# Reading an interface edit by edit: a minibinder on a RloB domain-containing protein

The target is a RloB domain-containing protein from Collinsella, and the sequence shown may be only one domain of it. The binder is a 93-residue minibinder. Every structure and every outcome below was computed, not measured, so whether any of these designs really binds is unknown.

Target sequence: MSVAKNLKRGKPKKSAGDVLFVAVEGKTEEDYISALRRKYRIPGQRLMIHNVGNGPASEVGRFLKELSGNKRYQGVCSSIDYKWCVADTEWEHGWKDCAARPDEIPSRGSSKTLWALSSASFERWLLLHYVPSPPKVNAKRLAAELSKYLPGYSPQHKGLTDQQASELMERLPVALKHAERIRESGCDNDDAFTDVDLLVRQIVAMNSGPLLQ

Starting design: SADEFAAFLLEKMRQIMRENGFDPDADASEPVEDEIRLPEISRFHFEFKVKRLSEEYANASPEERAEIERRGQEQLERFRQQMEENRAEREAQ

This is the structural model for those sequences.
């Protein structure tokens, strides 16, 4: 009968929105997603970004598979609503052994890994901020193309400066329109595509987060 | 040995967690209401990196091992930064 008997009361968790976990290959991707998180004022606990390190898509996928299969971390894993891997194909077709392009976002809480692939590389997504249809070229040449538009960008200096990230964020609506047009046209192929727009749309949608306290 | 290398890095990880007020043995097997386990995710991430480095170490020459050890120290420094950020995030709440 004491009010102090059992103060552990169940209450609704995650009061307003989804929790996303994003594994990335490199610093450029990490900086880009971090800039999105800042622009849309998303708390770190709702959008977690982990740089797994440089490697093939299979290595990024291995990270999430090991997290999902580790009993010691099931409480963490169960709190994540969507798991994304951001990776480059580098025009190596082995990515199909571990990844698939998404048809649609799966239901909330699915254990399925979502792949935001770019072929040949993440710079294809970045180029969409400036041009409607990036050329079908390898990763080195995509980086060279990007250097024509993003001041100070160099493939030798990984990551994005604050200025570079700001310029990309200003062009985000244009990038999304370009990606949507390409997706609707059906003109992409295994050597020239990006699905990063799907991840970005989900992140942008988080900005309608809760007013509630 | 590779096992000793891994054990060294993991013990340093535990020390860094304690320095920042986190329990290196915190149970992450069960969900905690209204809590995202940022320190535990960081711990998993570091453990994953150590596993990869240890596999490289086992097959490395003495010269290669020196470089792998340097990379291990780099990963410890990144982990320290992440723990400081996790602590700042907790304190901002």

The starting binder had three helices, and most of its contacts came from helix 2 and the loop leading into it. In that loop, the binder's A28, S29 and P31 ran alongside the target's R72, Y73 and G75, partly through backbone-to-backbone hydrogen bonds. A little further on, I36 touched the target's V19, Q45 and M48.

Helix 2 then crossed a largely hydrophobic patch. The binder's I41 sat on the target's F21, M48, H50 and V76, while F44 and F48 covered F63 and E66, with F44 also reaching L67 and Y73. Around this greasy center lay a charged rim. Binder E47 paired with target R72, K51 with E66, R52 with E59, and E55 with R62.

In what follows, each mutant is compared with the current lead, meaning the best design up to that point. An edit is carried forward only when the mutant replaces that lead.

## K49L

The first mutant changed K49, on the binder's helix 2, to leucine. Predicted binding was essentially unchanged, and the starting design stayed the current lead. The lysine side chain had hydrogen-bonded to the backbone of the target's V52 and rested against that residue. The leucine kept only a light touch on V52. Small changes appeared in the loop too, where binder P24 and A28 gained backbone hydrogen bonds to R72 while S29 and P31 lost packing. A likely reading is that the lysine's polar contact was worth little here, since an uncharged side chain did as well without it.

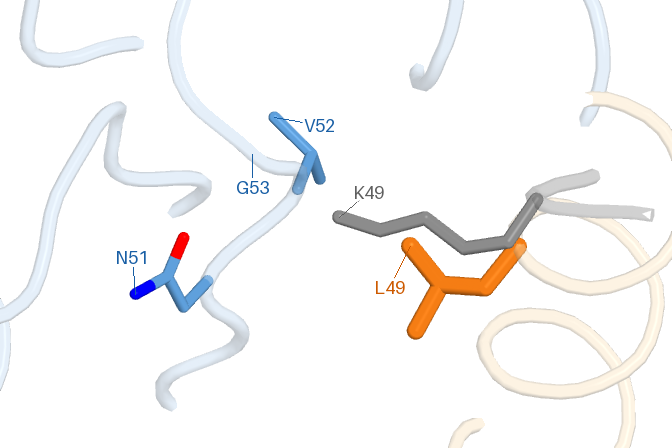
K49L on the binder, with the target's N51, V52 and G53; the old side chain is gray, the new one orange and the target's residues blue. In every panel, a dashed line is a polar contact in that particular model; only those that persist from model to model count as bonds in the text.

## E40Y

Next, E40 on helix 2 became tyrosine. This mutant ranked better than the starting design, so it became the current lead and Y40 was carried forward. The glutamate had lain against the target's Y73. The tyrosine made only light contact with Y73, but it also reached V76. Nearby, binder V32 now packed against V76, D34 against Q45, and the R37 side chain hydrogen-bonded to the backbone of Q45. In exchange, P31 lost its contact with G75, and I41 its contact with H50. The gain may reflect an uncharged aromatic ring suiting a tyrosine and a valine better than a negative charge does.

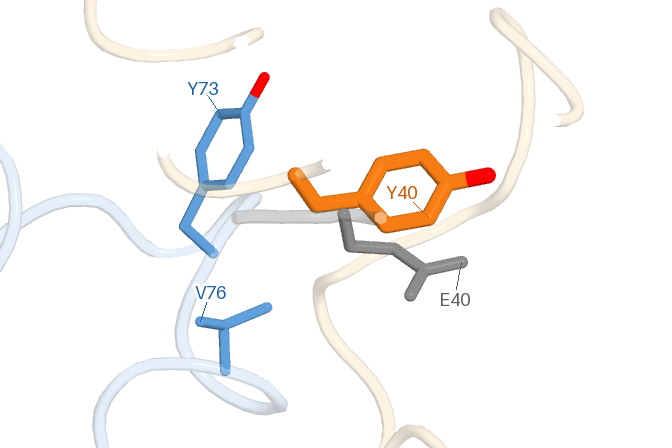
E40Y on the binder, beside the target's Y73 and V76.

## I41D

This edit put aspartate in place of I41, in the middle of helix 2. Computed binding fell drastically, and the current lead kept its isoleucine. I41 had been packed among the target's F21, M48, L67 and V76, all of them hydrophobic. With aspartate there, the model could no longer place the binder on the target with confidence, so no new contacts can be read. The probable cause is the cost of pushing a negative charge into a greasy pocket that offers it no partner.

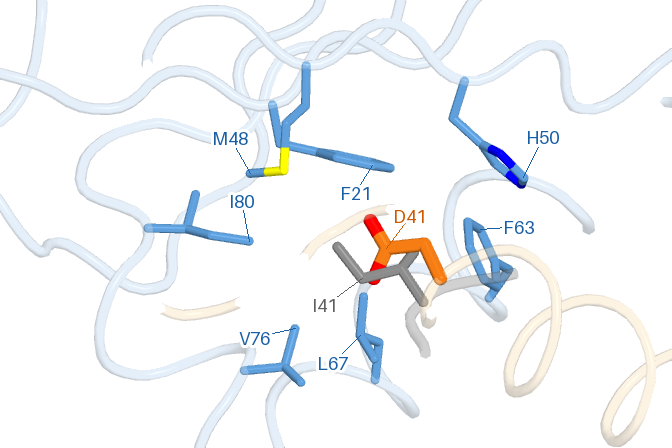
I41D, laid onto the earlier design's pose, with the target's F21, M48, H50, F63, L67, V76 and I80.

## D34Q

D34, in the binder loop just before helix 2, was changed to glutamine. The edit is predicted to be neutral, and the current lead stood. Aspartate had packed against the target's Q45, and glutamine did the same. The swap removed a negative charge and lengthened the side chain, yet it kept the one contact this position had. That suggests the charge itself was not important here.

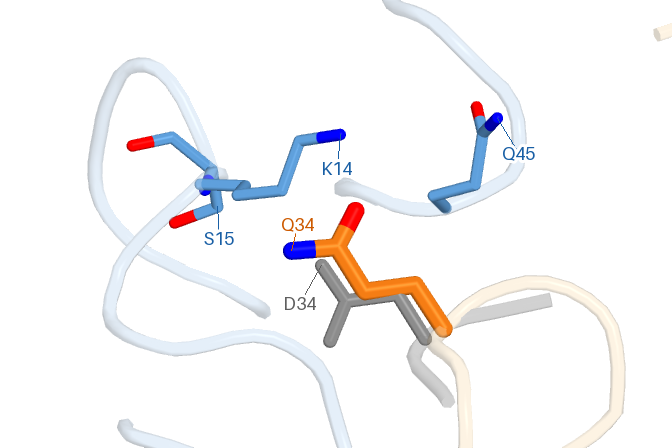
D34Q on the binder, with the target's K14, S15 and Q45.

## A28G + R43Y + Q93E

Three edits arrived together: A28G in the loop, R43Y on helix 2 and Q93E at the end of the chain. The mutant ranked worse, and none of the three was kept.

A28 had touched the target's Y73. Glycine, with no side chain, lost that packing, although its backbone now bonded to R72, Q74, G75 and V76. R43 had packed on Y73 and hydrogen-bonded to it, despite lying close to the like-charged R72, whereas Y43 held no lasting contact with the target. Q93 had hydrogen-bonded to Q45, and E93 only grazed G44 and Q45. Side-chain contacts thinned at all three positions, which fits the predicted loss, but the combination cannot say which edit mattered most.

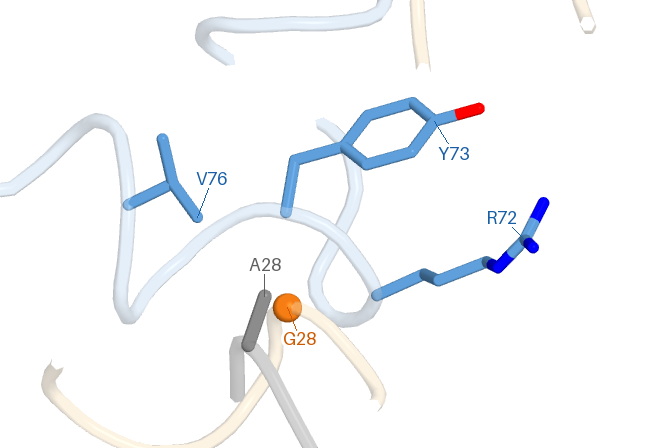
A28G on the binder, with the target's R72, Y73 and V76.

## F48M

F48, toward the far end of helix 2, was replaced by methionine. Predicted binding held level, so the phenylalanine stayed in the current lead. The ring had lain against the target's R62, F63 and E66. Methionine kept F63 and E66 but gave up R62. Binder I41 regained contact with H50, while R52 no longer packed on E59. Both side chains are large and hydrophobic, which probably explains why one could stand in for the other.

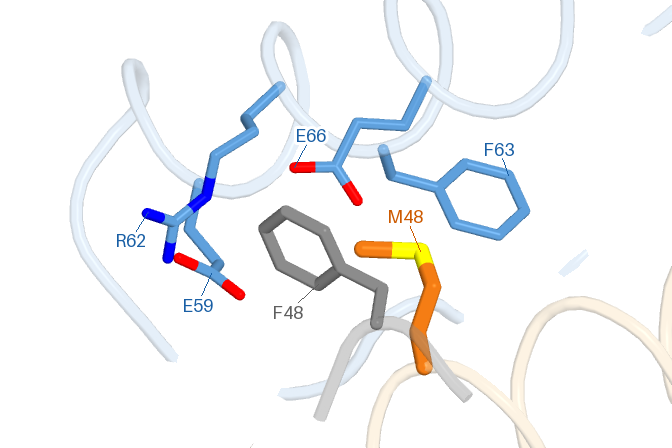
F48M on the binder, with the target's E59, R62, F63 and E66.

## F44M

The same swap was then tried one helical turn earlier, at F44. Again the mutant came out about even with the current lead, which was left as it was. Phenylalanine had packed on five target residues: F63, E66, L67, N70 and Y73. Methionine packed on the same five. The only listed loss was R52's packing on E59. As at position 48, hydrophobic bulk seems to be what counts, and an aromatic ring does not appear essential.

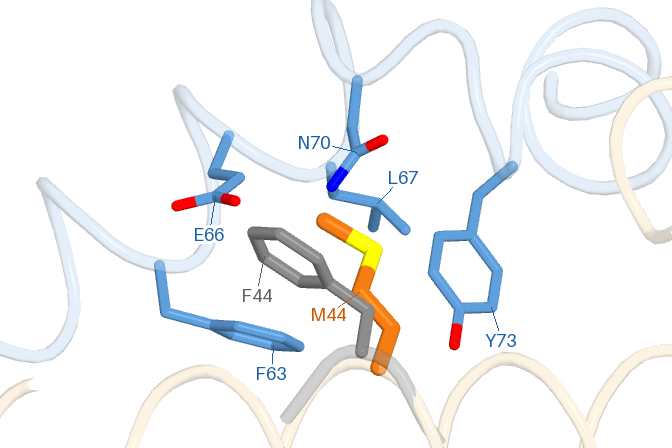
F44M on the binder, surrounded by the target's F63, E66, L67, N70 and Y73.

## P39A

P39 lies near the start of helix 2 and was changed to alanine. The edit is predicted to be neutral, and the proline remained. Neither residue had a steady contact with the target, so there was no direct interaction to win or lose. Any effect would have had to come through the binder's own fold, and none showed.

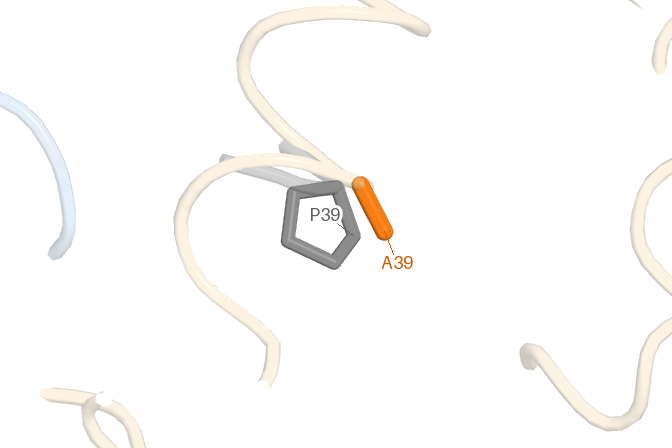
P39A on the binder, with no target residue close enough to be drawn.

## A28V + V32P + L38F

This mutant combined two loop edits, A28V and V32P, with L38F on helix 2. Computed binding went down, and the current lead kept all three original residues.

Taken one at a time, the new contacts look harmless. V28 still packed on the target's Y73, added V76 and kept its backbone bond to G75. P32 stayed on V76, as V32 had. F38 held M48 and gained G44. The losses lay elsewhere: S29 came away from R72, D34 from Q45, and I41 from L67. Perhaps the extra bulk or the stiff proline nudged the loop and helix out of their best fit, but the contacts do not show which edit was responsible.

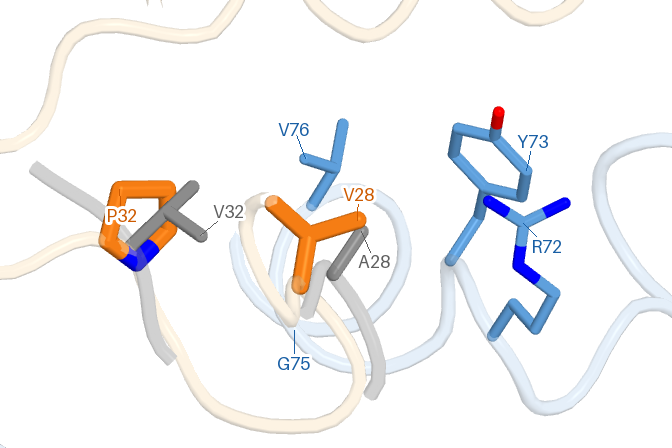
A28V and V32P on the binder, with the target's R72, Y73, G75 and V76.

## R78L

On helix 3, R78 was changed to leucine. The mutant ranked level with the current lead, which did not change. The arginine had only brushed the target's N51 and G53, and the leucine brushed G53 alone. Binder Q82, also on helix 3, gained a hydrogen bond to H50. With so light a contact to begin with, losing the positive charge probably cost little.

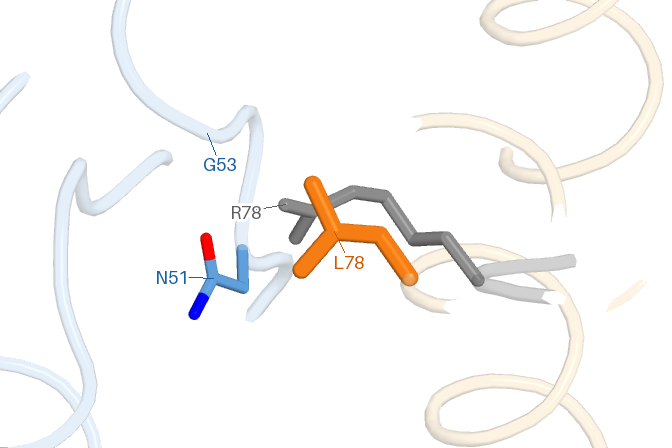
R78L on the binder, with the target's N51 and G53.

## R43D

R43 on helix 2 was changed again, this time alone and to aspartate. Predicted binding dropped severely, and the arginine was retained.

The contacts make this a puzzling result. R43 had sat near the target's R72, a like charge, while packing on Y73 and hydrogen-bonding to it. D43 formed a salt bridge with R72 and still packed on Y73, and binder Y40 packed more firmly on Y73 and V76. On paper that looks like a fair trade. What disappeared at this position was the hydrogen bond to Y73, and R52 also lost its packing on E59. Those losses may contribute, but they do not account for so large a fall.

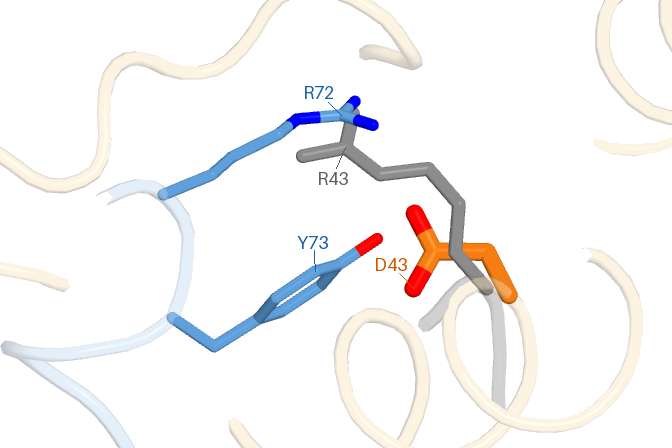
R43D on the binder, with the target's R72 and Y73.

## V32N + E33Y + Y40V

Here two loop edits, V32N and E33Y, were joined by Y40V on helix 2. The mutant ranked far worse, and the current lead kept V32, E33 and Y40.

The binder as a whole settled in a shifted position. V32 had packed on the target's V76, but N32 found no steady contact. Y33 packed on S79 and hydrogen-bonded to it, where E33 had touched nothing. V40 kept a light contact with V76 but lost Y73. The loop suffered as well, with A28 losing its packing on Y73 and its backbone bond to G75. Replacing hydrophobic V32 with polar asparagine may have loosened the hold on V76, but the three edits cannot be separated.

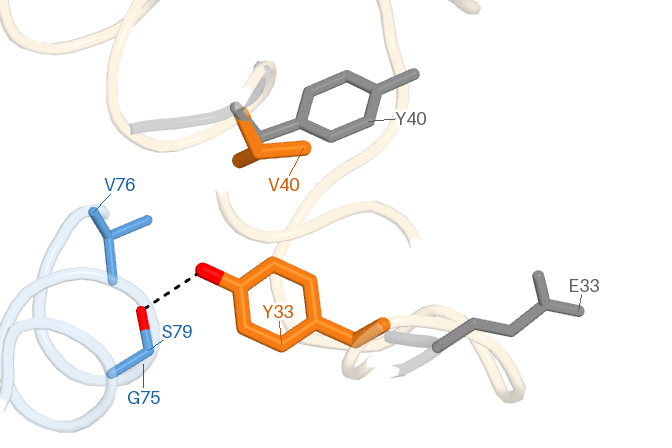
E33Y and Y40V, with the old binder laid onto the new pose, near the target's G75, V76 and S79.

## E89K

E89, late in helix 3, became lysine, which reverses its charge. Even so, predicted binding did not move, and the glutamate stayed. E89 had formed a salt bridge with the target's R37 (not to be confused with the binder's own R37), and K89 placed a like charge near it instead. A swap from attraction to repulsion would normally be expected to hurt. That it did not suggests this pair contributes little to the predicted binding.

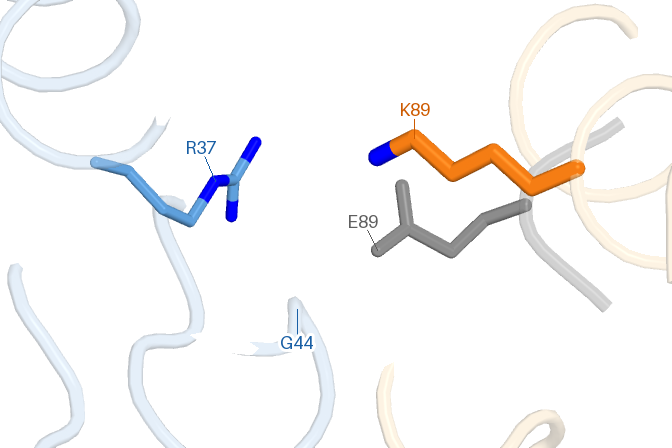
E89K on the binder, with the target's R37 and G44.

## I41R

Position 41 was revisited with arginine. Computed binding collapsed, and isoleucine remained in the current lead. As with aspartate, the model found no placement it could trust, so the mutant's contacts cannot be described. Arginine is long and positively charged, aspartate short and negative. Since both failed badly, the shared problem is probably charge itself among F21, M48, L67 and V76.

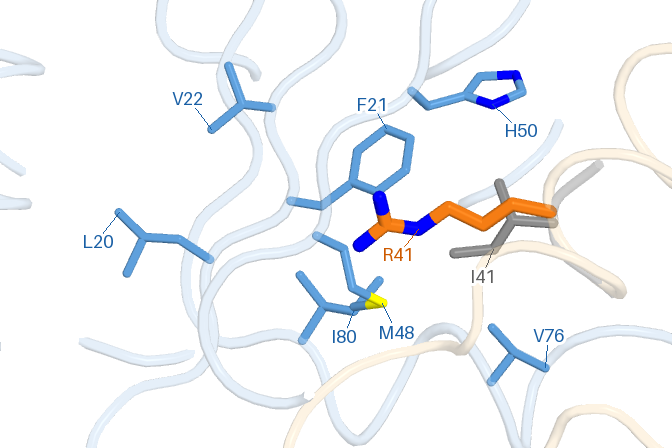
I41R, laid onto the earlier design's pose, with the target's L20, F21, V22, M48, H50, V76 and I80.

## R52D

At R52, near the end of helix 2, arginine gave way to aspartate. The prediction was a gain, so the mutant became the current lead and D52 was carried forward. R52 had paired with the target's E59 while lying close to R62, a like charge. D52 reversed the arrangement, forming a salt bridge with R62 and sitting near E59. Meanwhile binder K49 picked up a salt bridge with E59, so both target charges now had an opposite partner. That fuller pairing is a plausible source of the improvement.

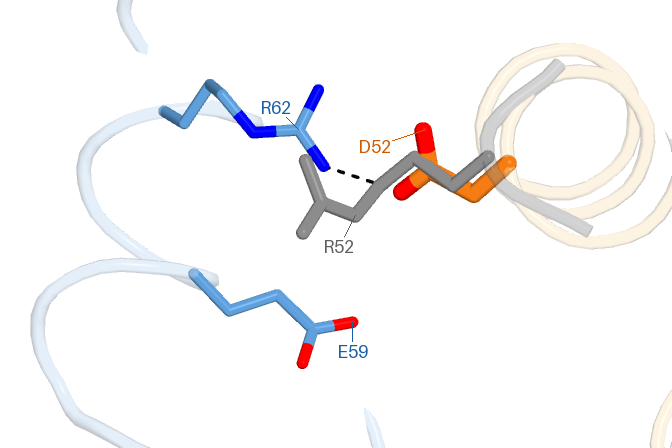
R52D on the binder, with the target's E59 and R62.

## E19A

E19, on helix 1, was cut back to alanine. The edit is predicted to be neutral, and the glutamate was kept. Neither side chain had a steady contact with the target. The one listed change was at a distance, where binder R37 lost a hydrogen bond to the backbone of S79. That loss evidently made no visible difference to the ranking.

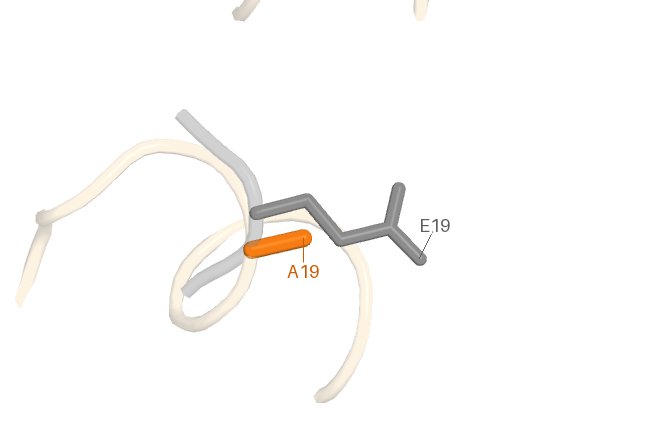
E19A on the binder, with no target residue close enough to be drawn.

## A28V + S42I + E85Q

This mutant joined A28V in the loop, S42I on helix 2 and E85Q on helix 3. It ranked better, became the current lead, and passed on all three edits.

V28 packed on the target's Y73, as A28 had, and added V76, while keeping a backbone bond to G75. S42 had only skimmed H50, but I42 packed against it. E85 had been near E30, a like charge, and Q85 kept a light contact there without the repulsion. Binder L38 also gained F21, while R37 let go of V19 and of the S79 backbone. Added hydrophobic contact and one less charge clash both fit the gain, though how much each edit gave remains unknown.

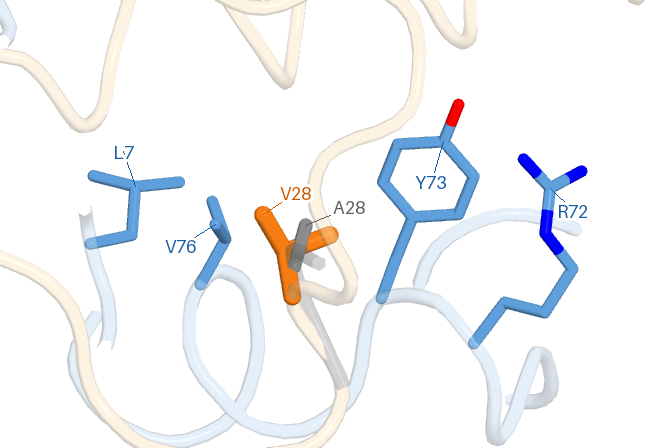
A28V on the binder, with the target's L7, R72, Y73 and V76.

## D34L + R37L + E91D

Finally, D34L in the loop was combined with R37L on helix 2 and E91D on helix 3. Predicted binding was unchanged, and the current lead stood. L34 held Q45 and added V19. L37 kept the packing on M48, V76 and S79 but lost the arginine's hydrogen bond to S79. Position 91 had no steady contact before or after. The new hydrophobic contact may have offset the lost polar one, although the grouped edits leave that open.

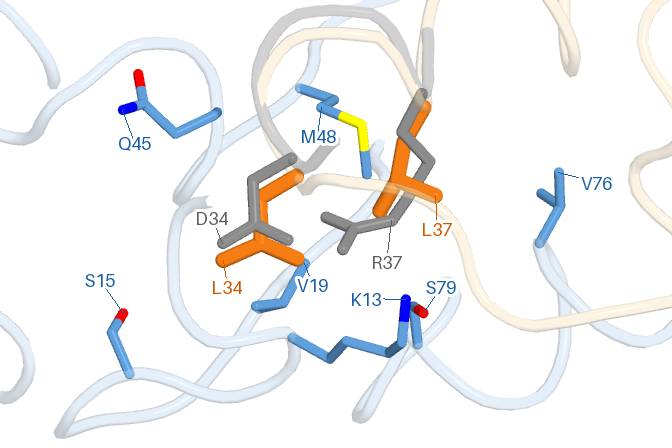
D34L and R37L on the binder, with the target's K13, S15, V19, Q45, M48, V76 and S79.

## The final design

The best design overall was the A28V + S42I + E85Q mutant, which also carried E40Y and R52D from earlier. It ranked far better than the starting design, and its predicted interface is a confident one.

Final design: SADEFAAFLLEKMRQIMRENGFDPDADVSEPVEDEIRLPYIIRFHFEFKVKDLSEEYANASPEERAEIERRGQEQLERFRQQMEQNRAEREAQ

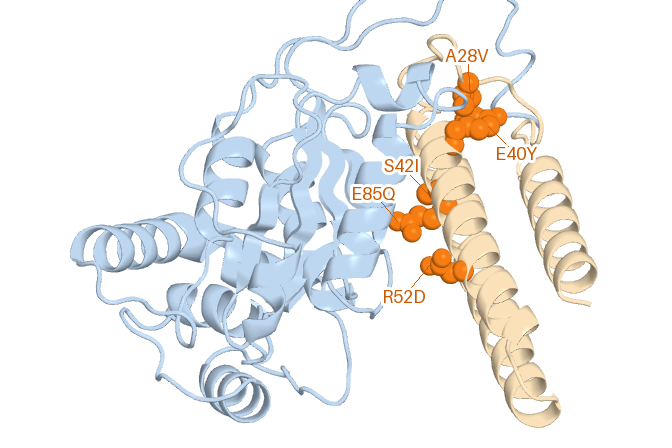
The whole final complex, with the target in pale blue, the binder in pale orange, and the side chains that differ from the start as orange spheres.

## What this target wants from a binder

The predictions favor a binder helix with a hydrophobic stripe and a carefully matched charged edge. The clearest demand is at binder position 41, which faces the target's F21, M48 and V76. It should be hydrophobic, as isoleucine is, and charge of either sign should be avoided. Positions 44 and 48 cover F63 and E66 and also want hydrophobic bulk, but phenylalanine and methionine served equally well.

Beside Y73, the predictions favor arginine at position 43. Aspartate alone was very costly there, for reasons the contacts only partly show, and tyrosine appeared only in a group that did worse. At position 40, tyrosine beat glutamate. Valine there belonged to a poor combination, so its own effect is unknown.

At the charged end of the helix, aspartate at position 52 is favored opposite R62. Lysine at 49 can then pair with E59. Leucine at 49 was neutral, but it was tested before that pairing existed.

The loop calls for more caution. Valine at 28 appeared in one better and one worse combination, so it is compatible with a good design but not proven helpful by itself. Isoleucine at 42, against H50, also came with other edits. Proline and asparagine at 32 both belonged to mutants that did worse, which is a mild reason to keep valine facing V76.

Positions 19, 39, 78 and 89 tolerated their single edits, as did 34, so they look like freer places to adjust other properties. H45, E47 and K51 make polar or charged contacts in the final model but were never varied, so their importance remains untested.